Replacements in a minibinder against a Deinococcus Knr4/Smi1-like protein

A methionine sat in a loop just past the end of a helix, with glutamates close by on either side. It marked one end of a largely acidic site on the target, a Knr4/Smi1-like domain-containing protein from Deinococcus. The binder was a helical minibinder of 87 residues. Every structure here, and every gain, loss or tie in binding, was computed rather than measured.

Target sequence: MNEELPLQAVLERIDAWYAQHAPAIHATLRPGATEADLDALEQHTGLPLPDAFRTLYKWHDGQNWDVGGMFGLVFFTVADIKSEWLTWQGIAEEMPEVAEEWDYMPSLSHPPHAIREVYCSKQWLGFLSDDLGNLIALDFDPGSAGAVGQIITFGSDEEDKYVLASSLTAFLHEYWKRLQTDRASVIFQPPSGILQETWSVRLHDHDGSSDLKGGRITDLFPGFRTDAESSPV

Starting binder sequence: MEEERHEEYSEFLEEAIENLPPDNEEIRELRERLEELIEDLGGITPEQFKEVLKILERLKRFKEVDQENIDRMRDILFEAAKAYRKR

A model of the two together, with the target as the first chain:
């Protein structure tokens, strides 16, 4: 049912879900970006933004993060995306010794050959982040087993890199499917010491657990690595 | 000549750090750690450089922090690192 909806309708359903179940997070969402903002990002990065990305950011230009993240992470504004991209471009092109130091901890693609096995790349456009240097990104230069525009993980603690979806549209459809079918937990942590209150939305895996088993960003998206390139019979 | 450029980078970074808001406890802790890490830019290790970048990312989330100032610090850090790599 959900997989038949236009992407705009999927976003409206996610929006309504957050408004009802995690209103403190929903309140942080910004107005949508303009086409001019998106054109400038495309010009600056040289990365041809898919229509789905433009739809996402015209829905909301990320969030003014305060008490918790959209999608379980920080939903970057266009300005955040550009700033983060410049940082990773700087490492990839201007700081070879930083990149070389990480080469003895090899970057591995999951599945094999889907993601370039490098520490970082200017062809990866991160738009969700844990604020610890780890990101969910669009991949514009995949390996032979990947797809242009696939959704990947990368970052300073993500030496193993994972394909989460074959496209942004597929990623957002799966996210809505998981919110409605697997139930998510809305977790509130009250203020403690200097730590402010936080809200988080945790997707359950297929056995009902919301625990972060490996402490990796992929734990926030259980079951997203499906057989996306092949339809089940 | 190279020493003069290195002092210039340090001066720019210290000015940018002084522009961070002084009255937030978490910002102050991050500022103090940042000051420690950039004390000797010529000797900064890859691990220390990564920590600096993580601190800058963290600082961008505070609404009191001017994101243009953080972006400027990042740009200066990459220029300094490039200059210090020359033989």
């Amino acid at each position: 049912m959900n997989e038949e909806l236009p992407l705009q309708a999927v976003l409206e359903r996610i929006d309504a879900w957050y408004a009802q179940h995690a209103p403190a997070i929903h309140a942080t969402l910004r107005p949508g970006a303009t086409e001019a903002d998106l054109d400038a990002l495309e010009q600056h990065t040289g990365l041809p933004l898919p229509d789905a990305f433009r739809t996402l950011y015209k829905w909301h230009d990320g969030q003014n993060w305060d008490v918790g993240g959209m999608f379980g992470l920080v939903f970057f504004t266009v300005a955040d995306i550009k700033s983060e991209w410049l940082t990773w471009q700087g490492i990839a092109e201007e700081m070879p010794e930083v990149a070389e130091e990480w080469d003895y901890m090899p970057s591995l693609s999951h599945p094999p050959h889907a993601i370039r096995e490098v520490y970082c790349s200017k062809q990866w456009l991160g738009f969700l982040s844990d604020d610890l240097g780890n990101l969910i990104a669009l991949d514009f230069d995949p390996g032979s087993a990947g797809a242009v525009g696939q959704i990947i993980t990368f970052g300073s603690d993500e030496e193993d890199k994972y394909v989460l979806a074959s496209s942004l549209t597929a990623f957002l459809h799966e996210y809505w499917k998981r919110l409605q079918t697997d139930r998510a937990s809305v977790i509130f942590q009250p203020p403690s010491g200097i730590l402010q209150e936080t809200w988080s939305v945790r997707l359950h895996d297929h056995d009902g657990s919301s625990d972060l088993k490996g402490g990796r960003i992929t734990d926030l998206f259980p079951g997203f690595r499906t057989d996306a390139e092949s339809s089940p019979v | 000549m190279e020493e003069e450029r290195h002092e210039e980078y340090s001066e720019f970074l210290e000015e940018a750090i002084e522009n961070l808001p002084p009255d937030n406890e978490e910002i102050r802790e991050l500022r103090e750690r940042l000051e420690e890490l950039i004390e000797d830019l010529g000797g900064i290790t890859p691990e220390q450089f990564k920590e600096v970048l993580k601190i800058l990312e963290r600082l961008k989330r505070f609404k009191e922090v001017d994101q243009e100032n953080i972006d400027r610090m990042r740009d200066i850090l990459f220029e300094a690192a490039k200059a210090y790599r020359k033989r």

That methionine was the target's M95, and the helix before it presented S83, T87, G90 and I91. The binder faced this surface with its third helix, which held the contacts from positions 46 to 61, and its fourth, which held those from 71 to 85. Each mutant was made from the working design, the best so far, and compared with it. Replacement positions always refer to the binder.

The first mutant combined E to K at position 47, K to R at position 50, E to K at position 57 and F to L at position 78. E47 had no steady contact, K50 rested on the target's W102, E57 lay near its like-charged E84 and D131, and F78 covered its T87, G90, I91 and M95. As far as binding the target went, the set was predicted to be detrimental. No reliable placement emerged, and no single replacement could be blamed.

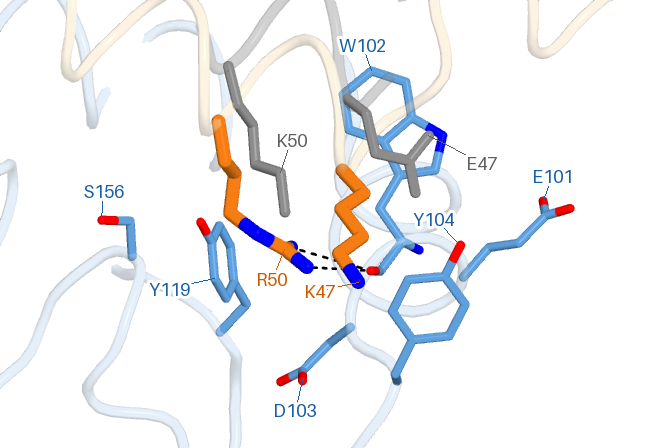
K to R at position 50 and E to K at position 47 near the target's E101, W102 and Y119, with old side chains gray, new ones orange and target residues blue. These views use one predicted model apiece and draw its polar contacts as dashes; the text counts only contacts that most of the models share.

Next came F to V at position 78 alone, at the ring spanning the target's T87, G90, I91 and M95. This was expected to weaken binding, and the modelled complex became uncertain. Glycine leaves an open patch on a helix, which a broad ring could probably cover better than a short, branched valine.

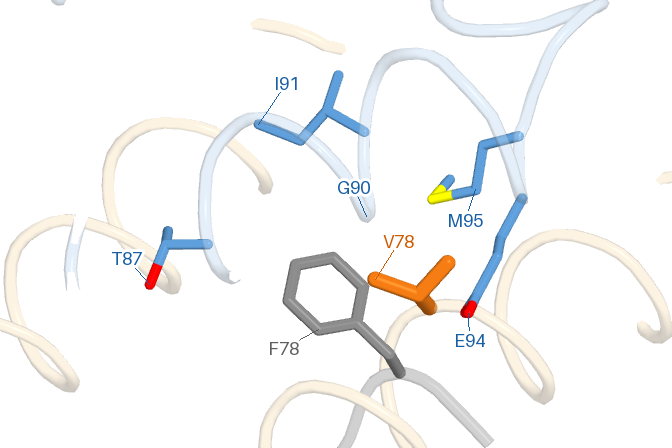
F to V at position 78 beside the target's T87, G90, I91 and M95.

Another mutant carried E to V at position 25, E to Q at position 57, R to K at position 74 and K to R at position 82. E25 grazed the target's I194, E57 lay against D131, R74 hydrogen-bonded to S83 and leaned on L86 and T87, and K82 paired with E94. If these were applied, the prediction ran, binding would go down. The binder had no dependable position. Lysine may have failed to reproduce arginine's hydrogen bonds, but that was not tested separately.

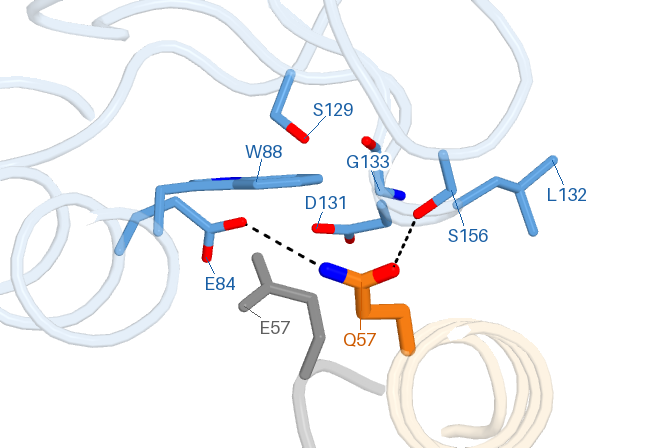
E to Q at position 57 near the target's E84, D131 and L132.

K to G at position 60 removed a side chain that hydrogen-bonded to the target's S83. With it, the predicted affinity fell, and the binding arrangement was unresolved. Glycine offers no side chain for contact and tends to loosen helices, either of which could have mattered.

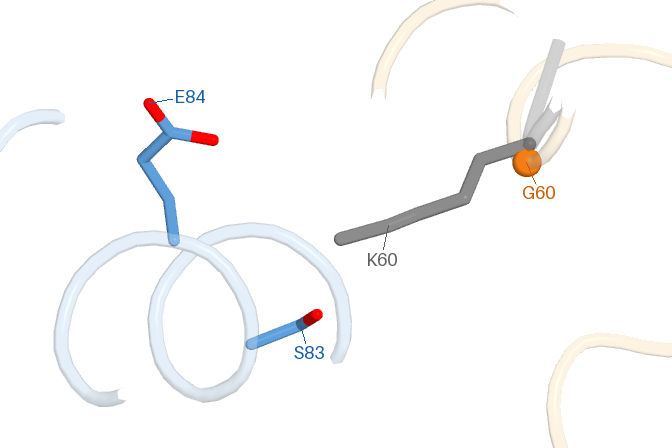
K to G at position 60 beside the target's S83 and E84.

P to H at position 46 was then combined with K to L at position 50, K to Y at position 54 and R to L at position 74. On the target, P46 had touched V98 and E101, K50 had touched W102, K54 had paired with D157, and R74 had bonded to S83. Following these replacements, the binder was predicted to bind more weakly, with no trustworthy pose. Shedding so much positive charge against an acidic surface was a plausible cause.

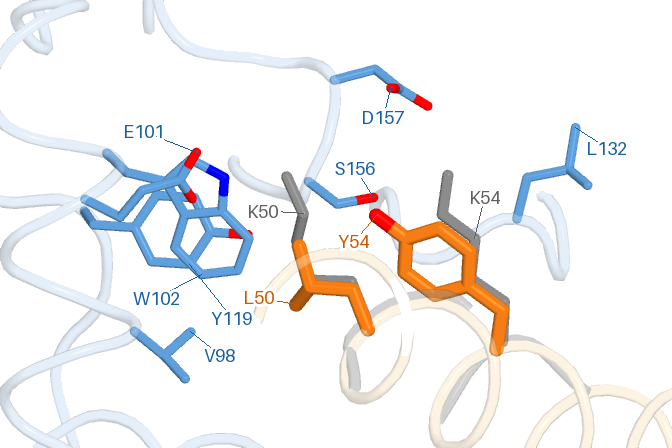
K to Y at position 54 and K to L at position 50 near the target's W102, Y119 and D157, with the mutant laid onto the earlier pose.

K to Q at position 54 put a neutral amide in place of the lysine that formed a salt bridge with the target's D157. The computed call was that binding was down. Without a settled complex to inspect, reduced attraction to nearby acidic residues was only a likely explanation.

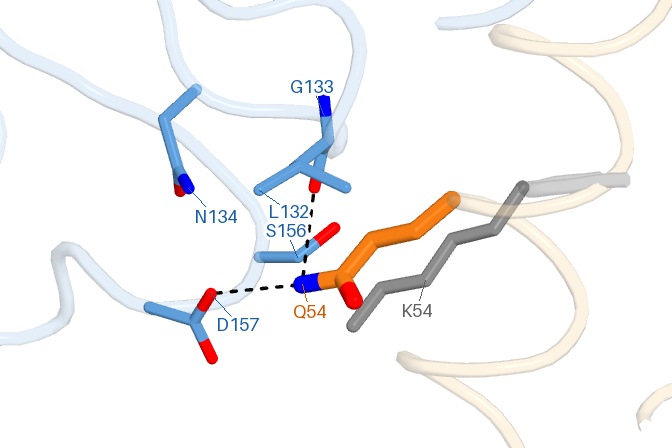
K to Q at position 54 near the target's L132, S156 and D157.

K to R at position 50 was tried alone, changing the residue that lay on the target's W102. For binding, it was predicted to be detrimental, and the binder could not be placed with confidence. The charge was unchanged, so arginine's bulkier end may have fitted poorly.

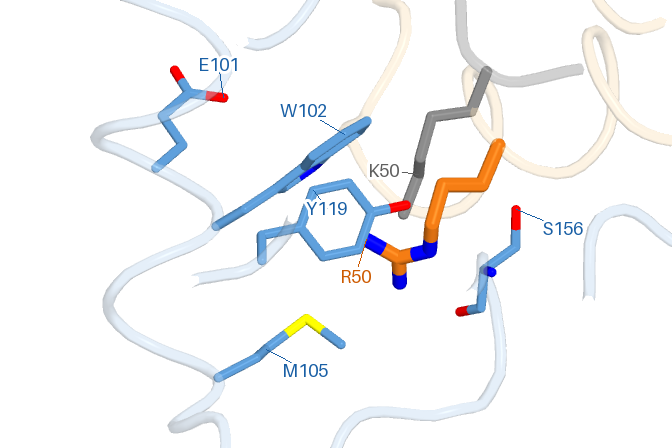
K to R at position 50 near the target's E101, W102 and Y119.

D to R at position 71 reversed the charge of a residue hydrogen-bonded to the target's S83. It was expected to weaken binding. No convincing pose resulted, perhaps because a long hydrogen-bond donor could not stand in for a short acceptor. Adding positive charge was evidently not enough, even on an acidic target.

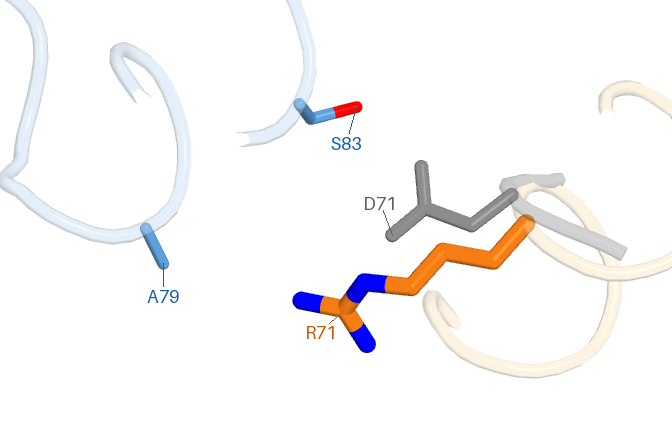
D to R at position 71 near the target's A79 and S83, with the mutant laid onto the earlier pose.

K to Y at position 60 exchanged the lysine bonded to the target's S83 for an aromatic residue. If this was applied, modelled binding went up by a large margin, and the mutant became the working design. The tyrosine lay against the target's A79, D80 and S83, where small side chains probably left room for a flat ring. Elsewhere, the binder's K50 gained contact with V98 and Y119, and its E57 moved away from the like charge of D131. The salt bridges from K54 to D157 and R61 to D80 disappeared, so neither seemed indispensable.

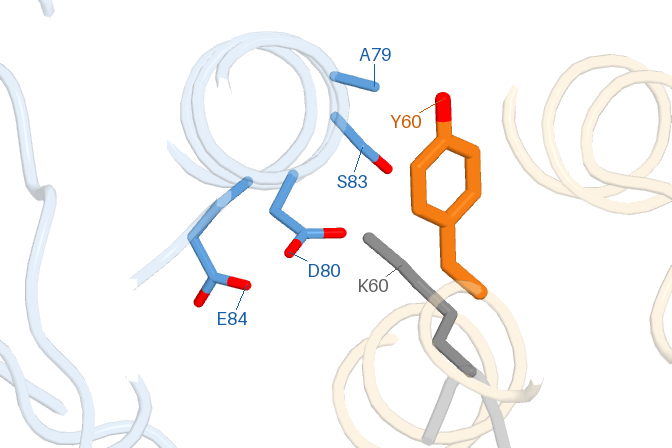
K to Y at position 60 beside the target's A79, D80 and S83.

K to V at position 50 shortened a residue that now touched the target's V98, W102 and Y119 and hydrogen-bonded to the last of these. With it, the predicted affinity rose, and V50 joined Y60 in the working design. Valine only brushed the target's I91, V98, Y119 and S156, while the binder's K54 gained a hydrogen bond to the backbone of L132. A compact side chain may have let the helix seat better, consistent with the earlier result for arginine.

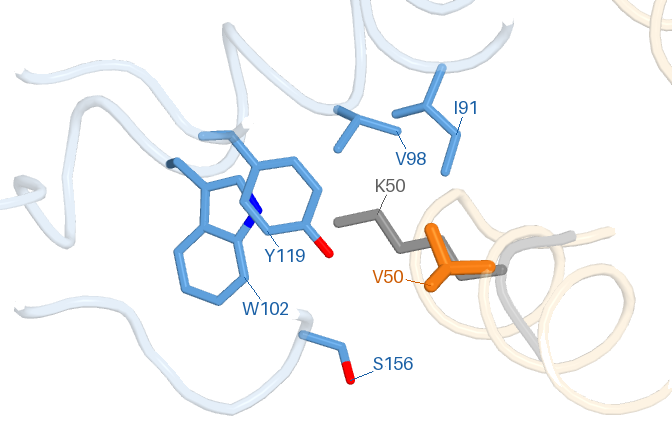
K to V at position 50 among the target's I91, V98, Y119 and S156.

The next mutant carried Y to F at position 9, I to V at position 44, V to K at position 50 and Y to K at position 60. Neither Y9 nor I44 had a steady target contact, V50 made light ones, and Y60 covered the target's A79, D80 and S83. Following these replacements, the modelled binder bound far more weakly. Its pose shifted: K50 paired with the target's D157, K60 bonded to E84 and T87, and L53 left T87 and I91 for W88. Undoing both earlier gains was the likely cause, and the new salt bridges did not appear to compensate.

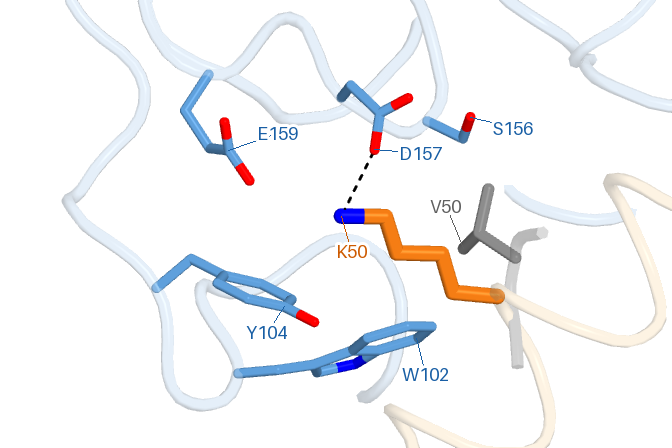
V to K at position 50 near the target's Y104, S156 and D157, with the old binder laid onto the new pose.

P to A at position 46 came with Y to N at position 60, F to L at position 78 and A to L at position 81. P46 touched the target's E97 and V98, Y60 covered A79, D80 and S83, F78 stretched from T87 to M95, and A81 skimmed E94 and M95. The prediction was that binding was sharply down, and no clear complex formed in the model. Losing both aromatic rings probably hurt, though neither loss was isolated here.

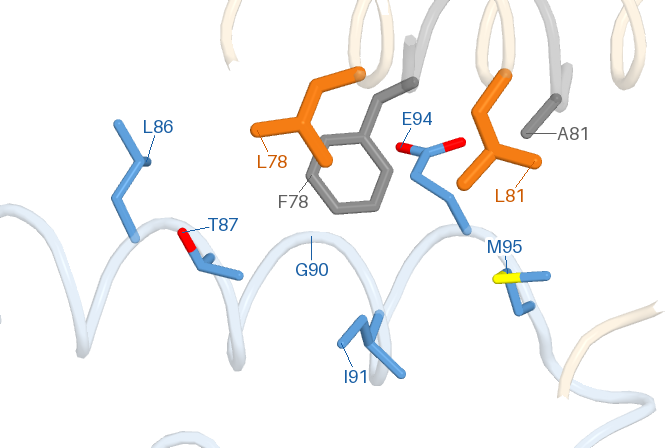
F to L at position 78 and A to L at position 81 near the target's G90, I91, E94 and M95.

Another set was F to V at position 49, K to Y at position 63, F to M at position 78 and R to Y at position 85. F49 and F78 both met the target's M95, the loop residue K63 touched N64, and R85 bonded to the backbone of E94 and rested on P96. For binding, the set was predicted to be strongly detrimental. The pose was left in doubt, possibly because so much of the contact around M95 changed at once.

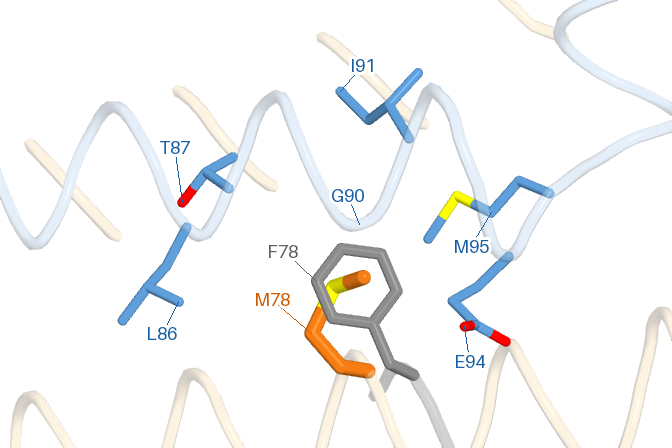
F to M at position 78 beside the target's T87, G90, I91 and M95.

L to M at position 53 was tried with E to H at position 57, K to V at position 63 and F to M at position 78. L53 and F78 shared the target's T87 and I91, K63 touched N64, and E57 by now hydrogen-bonded to S83, T87 and the backbone of E84. These were expected to weaken binding greatly, and they gave no reliable placement. Flexible methionines may have covered the target helix less well, but the histidine could equally have been responsible.

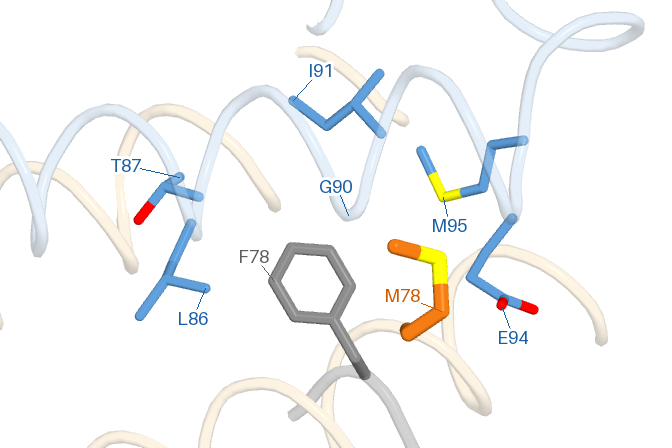
F to M at position 78 near the target's L86, T87, G90 and E94.

A further mutant had E to R at position 26, R to K at position 31, Y to F at position 60 and K to R at position 82. The old residues at 26 and 31 had no steady target contact, Y60 lay on the target's A79, D80 and S83, and K82 leaned on E94. If these were applied, computed binding went up, and all of them entered the working design. R26 hydrogen-bonded to the target's Q196, R82 formed a salt bridge with E94, and K31 stayed out of contact. F60 kept the tyrosine's partners, suggesting that the hydroxyl was dispensable. The credit could not be divided among them.

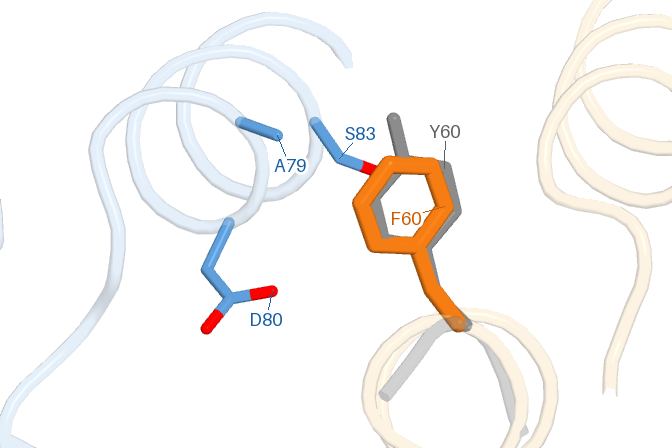
Y to F at position 60 beside the target's A79, D80 and S83.

E to T at position 25 was combined with L to Y at position 53, R to E at position 82 and R to N at position 85. E25 grazed the target's I194, L53 sat on T87 and I91, and both arginines formed salt bridges with E94. With this set, the predicted affinity fell steeply, leaving no credible pose. An acid facing E94 would tend to repel it, and tyrosine may have crowded the target helix.

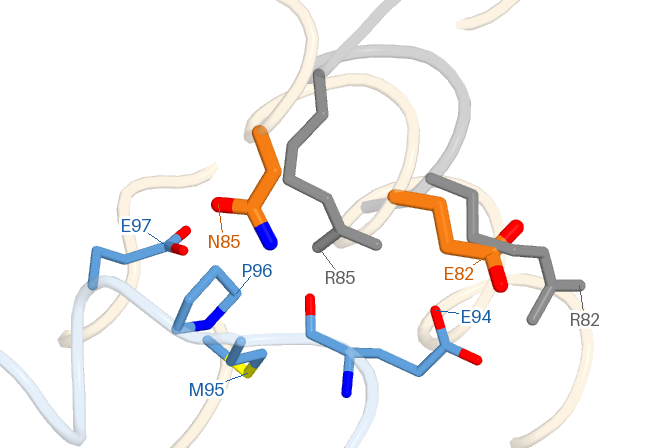
R to N at position 85 and R to E at position 82 near the target's E94, P96 and E97, with the mutant laid onto the earlier pose.

F to R at position 49 changed a ring that rested on the target's M95. Following it, the binder was predicted to bind about as strongly as before, and the working design kept F49. Arginine still lay along M95 and added a salt bridge with E97. The binder's L53 also reached M95, while F78 lost touch with I91, so gains and losses may have cancelled.

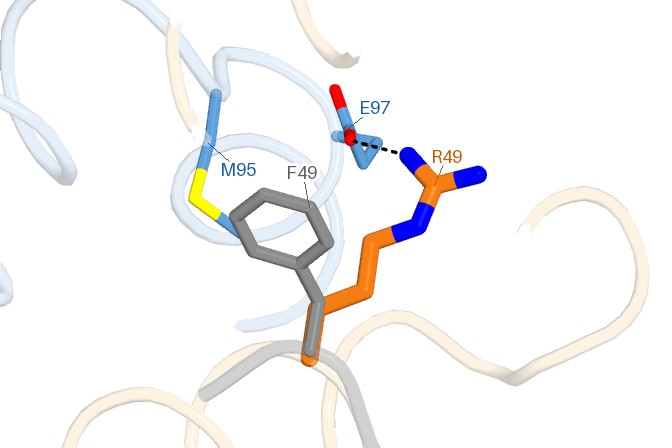
F to R at position 49 beside the target's M95 and E97.

E to Q at position 57 neutralized a residue that hydrogen-bonded to the target's S83, T87 and E84 backbone while lying close to the negative charge of E84. The computed call was that binding was far down. Glutamine bonded to the same residues without the charge conflict, so its own contacts did not explain the drop. The binder's R74 did lose its hydrogen bond to T87 and its packing on S83, hinting that the glutamate had helped hold that arginine in place.

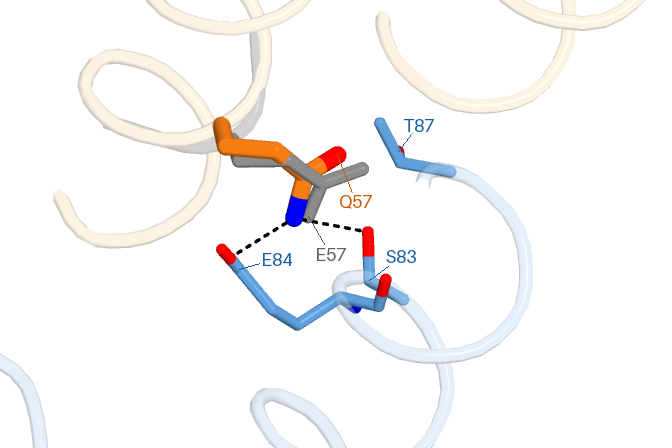
E to Q at position 57 beside the target's S83, E84 and T87.

The best design overall carried E to R at position 26, R to K at position 31, K to V at position 50, K to F at position 60 and K to R at position 82. It was predicted to bind far better than the start, with a confidently modelled interface.

Final binder sequence: MEEERHEEYSEFLEEAIENLPPDNERIRELKERLEELIEDLGGITPEQFVEVLKILERLFRFKEVDQENIDRMRDILFEAARAYRKR

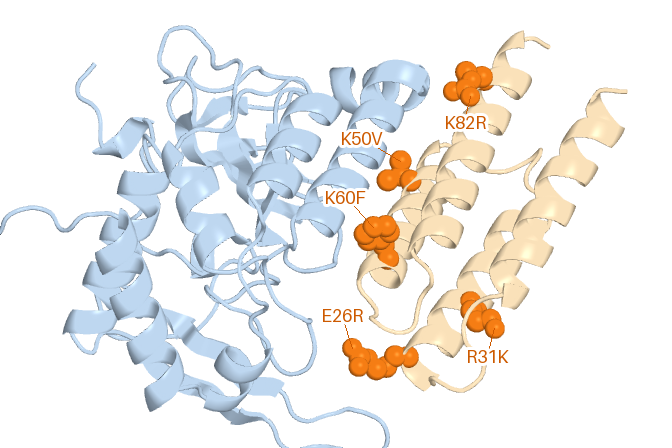
The final complex, with the target pale blue, the binder pale orange and the side chains that differ from the start shown as orange spheres.

The predictions favored a binder that covered the target helix from A79 to E94. Single replacements supported an aromatic ring at position 60 over A79, D80 and S83, phenylalanine at 78 over G90 and I91, and a compact valine at 50. They also supported glutamate at 57, despite its acidic neighbor, and, in the starting design, lysine at 54 and aspartate at 71. Position 49 accepted either phenylalanine or arginine against M95.

Other features of the best model were never tested alone: the binder's L53 on T87 and I91, R74 bonded to S83 and T87, R58 and R61 paired with D131, R82 and R85 paired with E94, and R26 reaching Q196. The predictions argued against shrinking the rings at 60 and 78, putting a long basic residue at 50, neutralizing 57, or assuming that any added positive charge would help on this acidic target.